The target was a bacterial addiction module toxin of the HicA family.

Target sequence: MPSRSFSDITQSQWIKACTKLGLIVETKHGKGSHVLIKHPNTEHKYTIQNNLHKFINMKIFKKMLEWGFDEEQIWDALK

Starting nanobody, numbered sequentially along the chain: QVQLVESGGGLVQAGGSLRLSCAASGFTFSSYNMAWYRQAPGKEREWVAAIIARTGSTRYADSVKGRFTISRDNAKNTVYLQMNSLKPEDTAVYYCNVVIFPRGGPLENYWGQGTQVTVSA

Predicted complex (target, then binder):
């Protein structure tokens, strides 16, 4: 990700970023289209869809801010 | 060295109150979410409450919602659990928890020694 744009973040890139940030990442058998991310000690959970567009990516980003990450942390993880 | 030391447990009658404290050291306390867990005899450790460092937002297990309040004091490097309207079912060892995300390294999960809370009928 050379720039900070919500338009082009894929589910694969979110999975990689969430792993770098220490979130628990779960995929279900037989349904590889949705991914559950969980915060390790706050019990926050969120499902990342496989079909992502700008506004969904903004929502994921906002959720991660609510979970206690800062903007720089999230963008660094998305690199 | 990360250290978490819980205190404030004891014996209390049902309907009573206790305030637990967890003194933290060895990390930048104000930067990390803090959580309380508990473990009753013969049961697995269960999550009770958490407080978000960045926002101060709090979360609670359904079984304690409305009765317990988590808070933090960054000047004292201390997290608290105010427990009101205690029930015998709240009897457990209560543990303070922090999860630290080192840059480039694996997640580090730290626990205190625990403090016993016993609620008599």
């Amino acid at each position: 990700m050379p720039s900070r744009s919500f338009s082009d973040i894929t589910q694969s890139q979110w999975i990689k970023a969430c792993t770098k940030l220490g979130l628990i990442v779960e995929t279900k058998h037989g349904k590889g289209s949705h991914v559950l991310i969980k915060h390790p000690n706050t019990e926050h959970k969120y499902t990342i869809q496989n079909n992502l567009h700008k506004f969904i990516n903004m929502k994921i980003f906002k959720k991660m801010l609510e979970w206690g990450f800062d903007e720089e942390q999230i963008w660094d993880a998305l690199k | 060295q990360v250290q978490l030391v819980e205190s404030g447990g004891g014996l209390v009658q049902a309907g009573g109150s206790l305030r637990l404290s967890c003194a933290a050291s060895g990390f930048t306390f104000s930067s990390y979410n803090m959580a309380w867990y508990r473990q009753a005899p013969g049961k697995e450790r269960e999550w009770v409450a958490a407080i978000i460092a960045r926002t101060g937002s709090t979360r609670y297990a359904d079984s304690v919602k409305g009765r317990f309040t988590i808070s933090r004091d960054n000047a004292k490097n201390t997290v608290y659990l105010q427990m009101n309207s205690l029930k015998p079912e709240d009897t457990a060892v209560y543990y303070c928890n922090v999860v630290i995300f080192p840059r480039g390294g694996p997640l580090e999960n730290y626990w205190g020694q625990g403090t016993q809370v016993t609620v008599s009928a």

All structures, and all verdicts on whether a change helped, harmed or preserved binding, came from computation rather than measurement.

The first design applied p.Arg59Tyr and p.Leu107Tyr to the starting nanobody, the initial template. In CDR2, Arg59 had hydrogen-bonded to the backbone of target Thr42 and Glu43 and rested against Thr42 and His44; in CDR3, Leu107 had touched target Gly22 and Pro40. Predicted binding was much weaker. No reliable pose emerged. A rigid tyrosine ring could hardly reproduce arginine's backbone bonds, but either change could have been responsible.

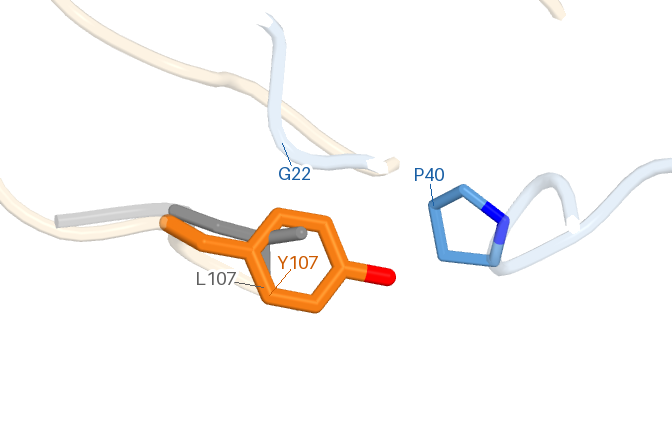
The p.Leu107Tyr change, overlaid on the template's pose near target Gly22 and Pro40, with the old side chain gray, the new one orange and target residues blue. The close-ups each come from a single predicted structure, whose polar contacts are dashed; a bond that most other predictions lack is treated as absent in the text.

The second design combined p.Asn33Tyr in CDR1 with p.Arg103Lys in CDR3. Asn33 had contacted target Thr42 and hydrogen-bonded to His39 and the Trp67 backbone, whereas Arg103 had only grazed target Asp76. The pair came out behind in the prediction, with an uncertain binding position. Replacing a compact, well-connected amide with a bulky ring seemed the likelier cause, although it was not tested alone.

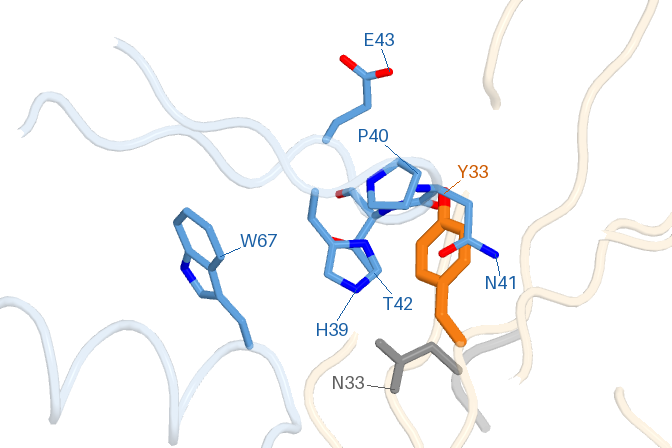
The p.Asn33Tyr change on the template's pose, with target His39, Thr42 and Trp67.

Next came p.Ala35Ser and p.Arg54Ser. Ala35 of CDR1 had sat against target Asn41, and Arg54 of CDR2 had stretched along target Gly68, Phe69 and Asp70, bonding to the Phe69 backbone. The design fell far behind in the prediction and could not be placed with confidence. Serine probably lacked the reach needed at position 54, though the added hydroxyl at 35 may also have mattered.

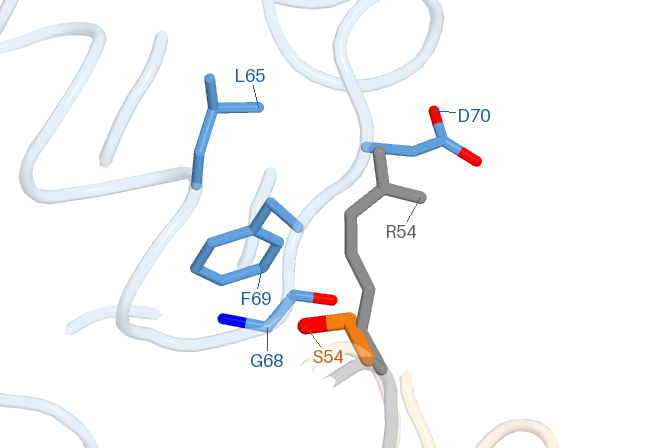
The p.Arg54Ser change on the template's pose, beside target Gly68, Phe69 and Asp70.

Another design paired p.Arg54Met with p.Leu107Ile, altering the nanobody's contacts with target Gly68 to Asp70 and with Gly22 and Pro40, respectively. Predicted binding was weaker, and the modelled arrangement was unreliable. Methionine kept much of arginine's length but neither its charge nor its hydrogen-bond donors, while isoleucine moved the branch closer to the backbone. Their effects could not be separated.

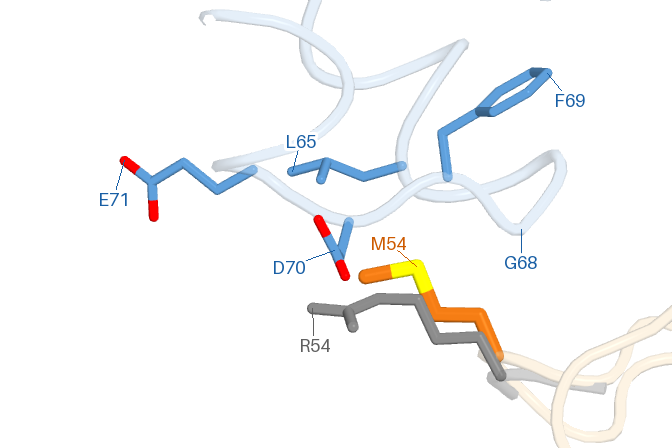
The p.Arg54Met change on the template's pose, near target Gly68 to Glu71.

The single change p.Phe101Asp replaced a CDR3 ring that had lain against target Leu21, Gly22 and Pro40. It came out behind the template in the prediction. No dependable pose was available, but a short carboxylate would plausibly cover this largely nonpolar patch poorly and be costly to bury there.

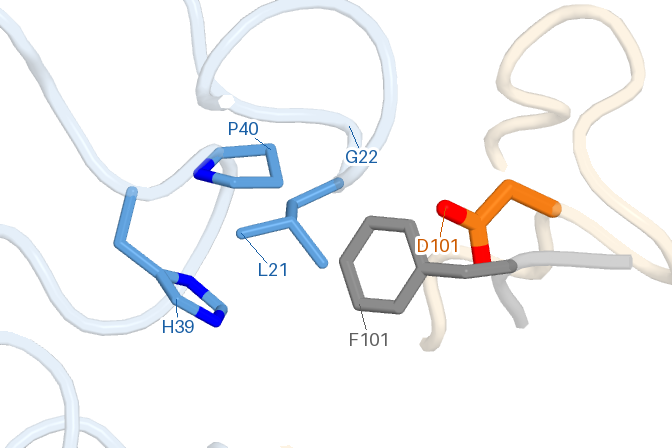
The p.Phe101Asp change, with target Leu21, Gly22, His39 and Pro40.

The same ring was altered by p.Phe101Trp, together with p.Arg59Lys at the residue bonded to the backbone of target Thr42 and Glu43. Predicted binding was essentially unchanged. Trp101 touched target Leu21 and Phe69, and Lys59 lay against Glu43 and His44 without the former hydrogen bonds. Keeping an aromatic ring and a long, positive side chain apparently sufficed, though a gain at one site could have masked a loss at the other. The template was retained.

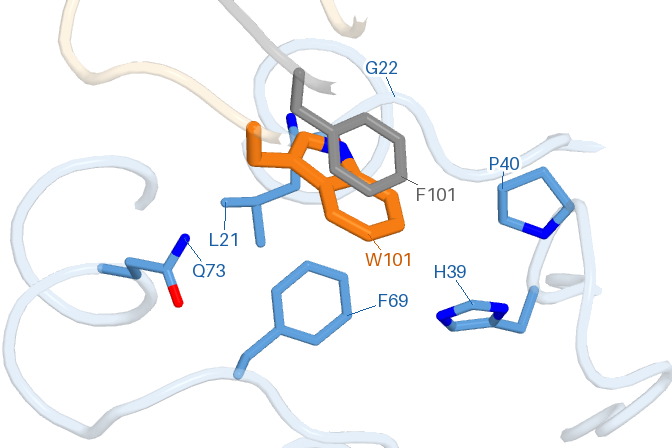
The p.Phe101Trp change among target Leu21, Gly22, Pro40 and Phe69.

With p.Ala50Leu, a larger side chain replaced the CDR2 methyl group that had abutted target Thr42. The prediction put this design far behind and gave it no trustworthy pose. Since nanobody Asn33, Trp47, Ile52 and Arg59 also gathered around Thr42, there was probably no room for leucine.

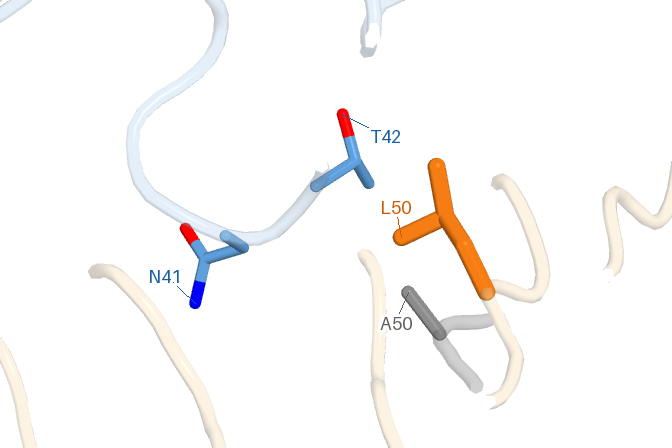
The p.Ala50Leu change next to target Asn41 and Thr42.

The change p.Ser30Arg concerned a CDR1 residue with no persistent target contact. The design finished level with the template in the prediction and was not adopted. Arginine likewise found no steady partner, suggesting that the added charge lay too far from the target to matter.

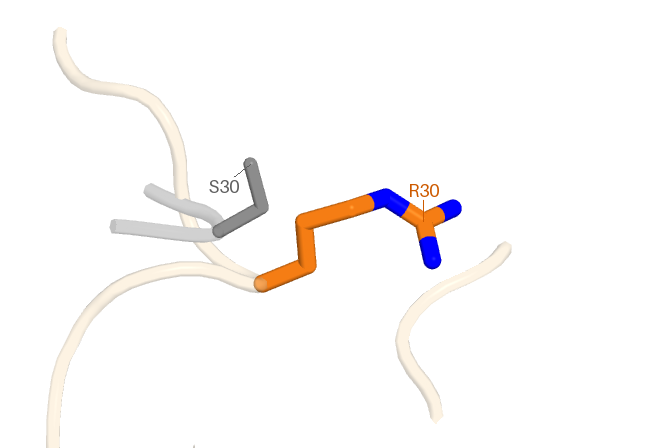
The p.Ser30Arg change, with no target residue near enough to be drawn.

Within CDR3, p.Phe101Tyr and p.Leu107Glu altered residues that had shared target Gly22 and Pro40, with Phe101 also reaching Leu21. Predicted binding weakened sharply, and the nanobody's placement became uncertain. A charged glutamate may have suited that surface poorly, but this design alone could not distinguish its effect from that of the tyrosine.

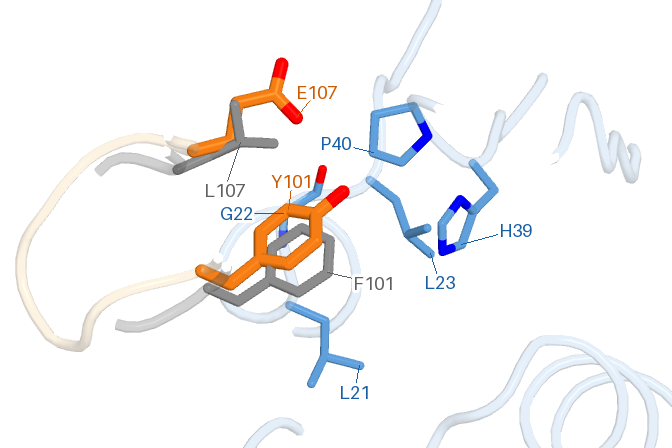
The p.Phe101Tyr and p.Leu107Glu changes on the template's pose, near target Leu21, Gly22 and Pro40.

In the following design, p.Arg103Gln removed the charge from the side chain that had brushed target Asp76. Predicted binding stayed about the same, and the template stood. Gln103 made no lasting contact, and nanobody Arg54 lost its hydrogen bond to the target's Phe69 backbone. Neither interaction appeared essential in this setting.

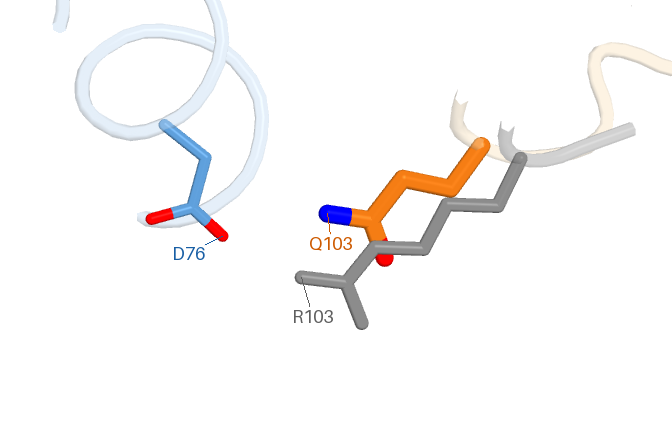
The p.Arg103Gln change beside target Asp76.

Two CDR2 changes, p.Ala50Ser and p.Ile52Phe, were then combined. Both original residues had touched target Thr42, and Ile52 had also met His44. This design trailed by a wide margin in the prediction, with no well-defined pose. Added polarity at 50, added bulk at 52, or both may have disturbed the close fit around Thr42.

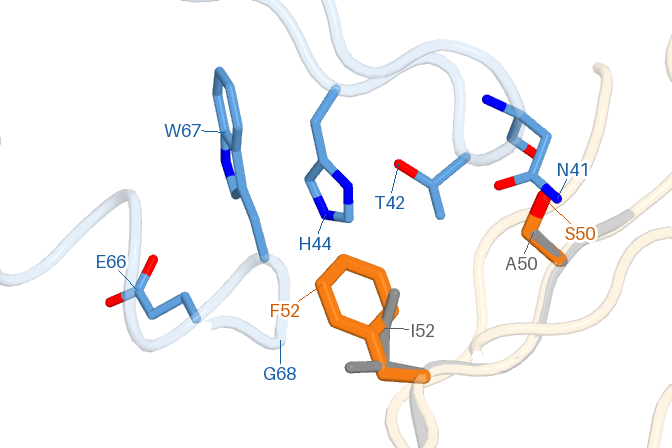
The p.Ala50Ser and p.Ile52Phe changes on the template's pose, around target Thr42 and His44.

The pair p.Arg54Glu and p.Arg103Tyr replaced the arginine lying along target Gly68 to Asp70 and the one skimming Asp76. Predicted binding was far weaker. The complex could not be modelled convincingly, but glutamate would have brought a negative charge near Asp70. Repulsion was therefore a reasonable explanation, without excluding a contribution from the tyrosine.

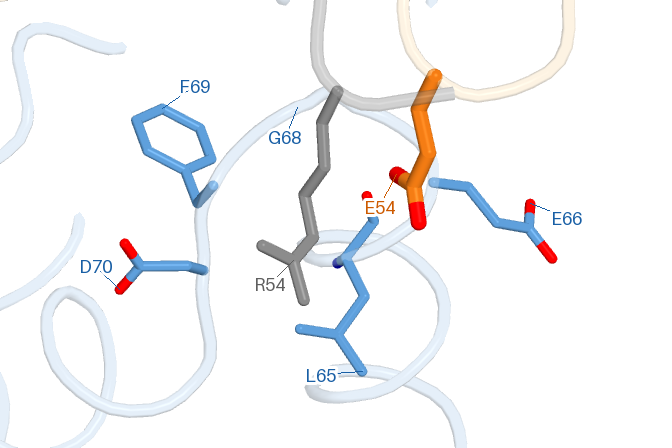
The p.Arg54Glu change, with target Glu66, Gly68, Phe69 and Asp70.

On its own, p.Phe101Tyr added a hydroxyl to the ring facing target Leu21, Gly22 and Pro40. It came out neither ahead nor behind in the prediction and was not carried forward. Tyr101 contacted target Leu21 and Phe69 and hydrogen-bonded to His39, while nanobody Arg54 slipped off Gly68. The new bond thus brought no evident net benefit. This tolerance of tyrosine pointed to p.Leu107Glu, alone or in combination, as the source of that earlier pair's loss.

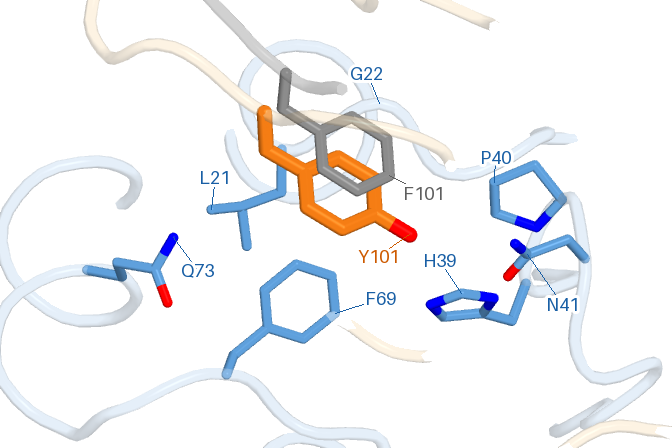
The p.Phe101Tyr change among target Leu21, His39, Pro40 and Phe69.

The changes p.Arg54Val and p.Arg59Leu replaced the CDR2 arginines that had bonded to the target backbone at Phe69 and at Thr42 and Glu43, respectively. Weaker binding was predicted, and no pose could be trusted. These shorter hydrocarbon side chains offered neither hydrogen bonds nor a positive charge near acidic Asp70 and Glu43, which may have explained their joint effect.

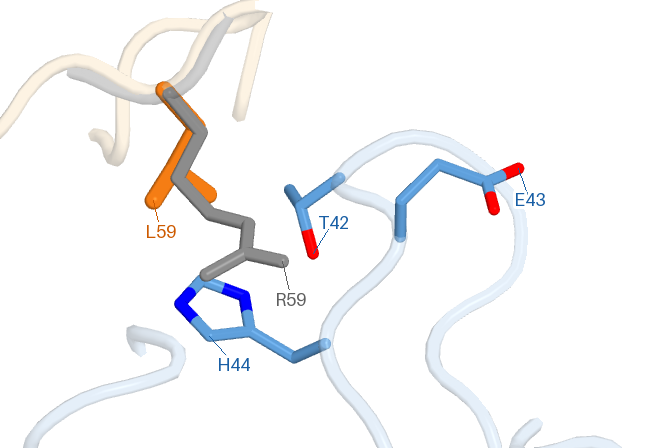
The p.Arg59Leu change on the template's pose, beside target Thr42, Glu43 and His44.

A further design joined p.Arg59Gln to p.Asn97Thr. Arg59 had engaged target Thr42 to His44, and Asn97 of CDR3 had hydrogen-bonded to target Asn41. In the prediction it came out far behind, its position on the target unresolved. Both replacements remained polar but were shorter, so either might have failed to reach its partner; the lost charge at 59 was another possible cause.

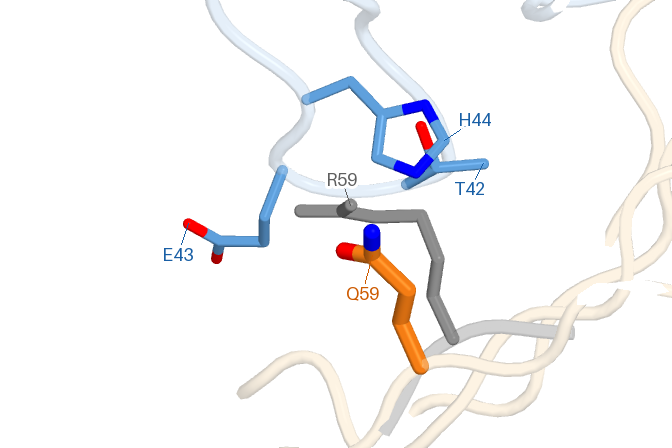
The p.Arg59Gln change facing target Thr42, Glu43 and His44.

The change p.Thr55Met lengthened a CDR2 residue that had made only glancing contact with target Glu66. Predicted binding was much stronger, and this design became the template. Met55 now rested against Glu66, although nanobody Arg54 gave up its packing on Gly68 and its bond to the Phe69 backbone. The flexible methionine probably bridged a gap that threonine could not, covering the hydrocarbon part of the glutamate side chain.

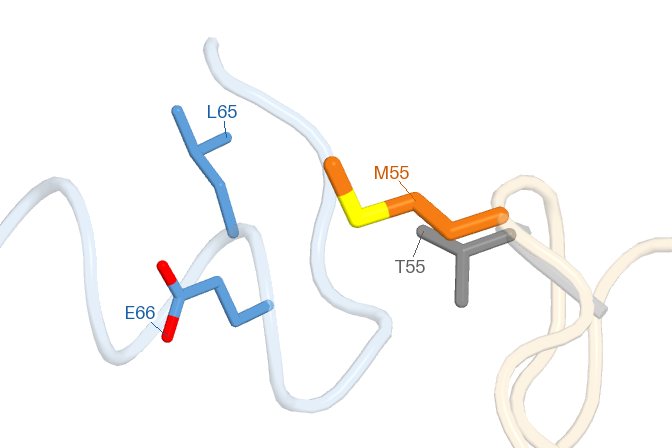
The p.Thr55Met change beside target Leu65 and Glu66.

On the Met55 template, p.Ile52Leu shifted the branch point of the side chain contacting target Thr42 and His44. The design came out far behind in the prediction. Leu52 still touched both residues, but nanobody Arg59 no longer packed against Thr42, and Arg54 lost the Gly68 backbone bond and Asp70 salt bridge that it had made in this template. Isoleucine's shape therefore seemed to help position its neighbors.

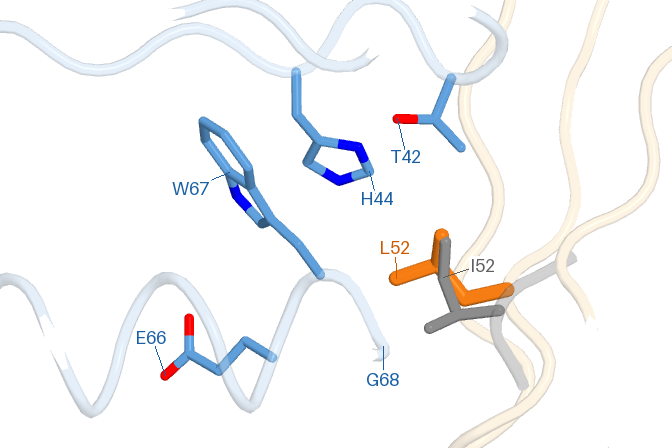
The p.Ile52Leu change, with target Thr42, His44, Trp67 and Gly68.

The Met55 template also received p.Val99His and p.Leu107His in CDR3, where Val99 had touched target Pro40 and Asn41, and Leu107 had touched Gly22. Predicted binding was stronger, and both changes were kept. His99 preserved valine's contacts, while His107 lay against target Lys20 and Gly22 and hydrogen-bonded to the Lys20 backbone. That bond may have helped, but neither histidine was tested separately. The gain came despite nanobody Arg103 moving near the like-charged target Lys79.

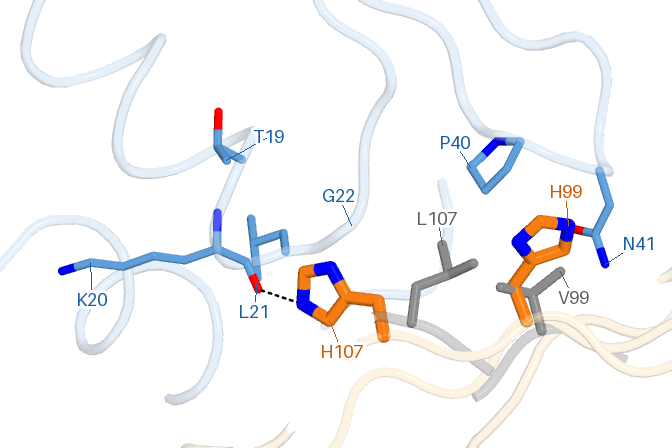
The p.Val99His and p.Leu107His changes, with target Lys20, Gly22, Pro40 and Asn41.

The best design overall thus carried p.Thr55Met, p.Val99His and p.Leu107His. It had a confidently modelled interface and came out far ahead of the starting nanobody in the prediction.

Its sequence was: QVQLVESGGGLVQAGGSLRLSCAASGFTFSSYNMAWYRQAPGKEREWVAAIIARMGSTRYADSVKGRFTISRDNAKNTVYLQMNSLKPEDTAVYYCNVHIFPRGGPHENYWGQGTQVTVSA

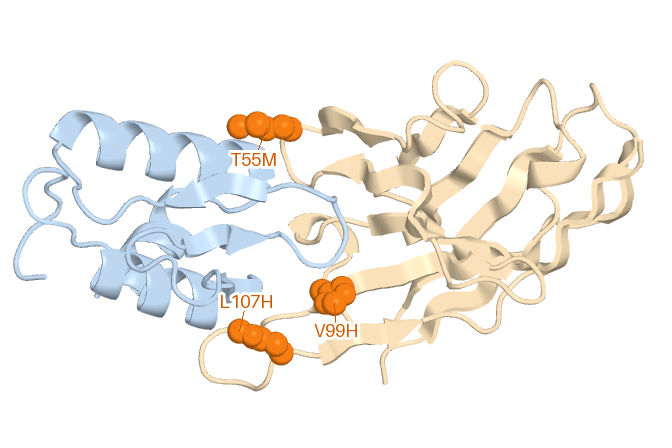
The whole final complex, with the target pale blue, the nanobody pale orange and the side chains differing from the start as orange spheres.

Taken together, the predictions favored a close fit around the target loop from His39 to His44. The nanobody held it with polar Asn33 and Asn97, small Ala35 and Ala50, beta-branched Ile52, and the framework aromatics Tyr37 and Trp47, which bonded to its backbone and were never varied. Long, positive side chains appeared to suit position 54, near target Asp70, and position 59, near Glu43, although both were only ever changed alongside another residue.

Around this core, the predictions favored methionine at 55 against target Glu66, an aromatic ring at 101 against Leu21, and the histidine pair at 99 and 107, facing Pro40 and Asn41 and the Lys20 backbone, respectively. Positions 30 and 103 each tolerated the one change tested alone. The clearest choices to avoid for predicted binding were leucine at 50 or 52 and aspartate at 101, followed, on evidence from paired changes, by a bulky ring at 33, glutamate at 107, and loss of the positive charge at 54 or 59.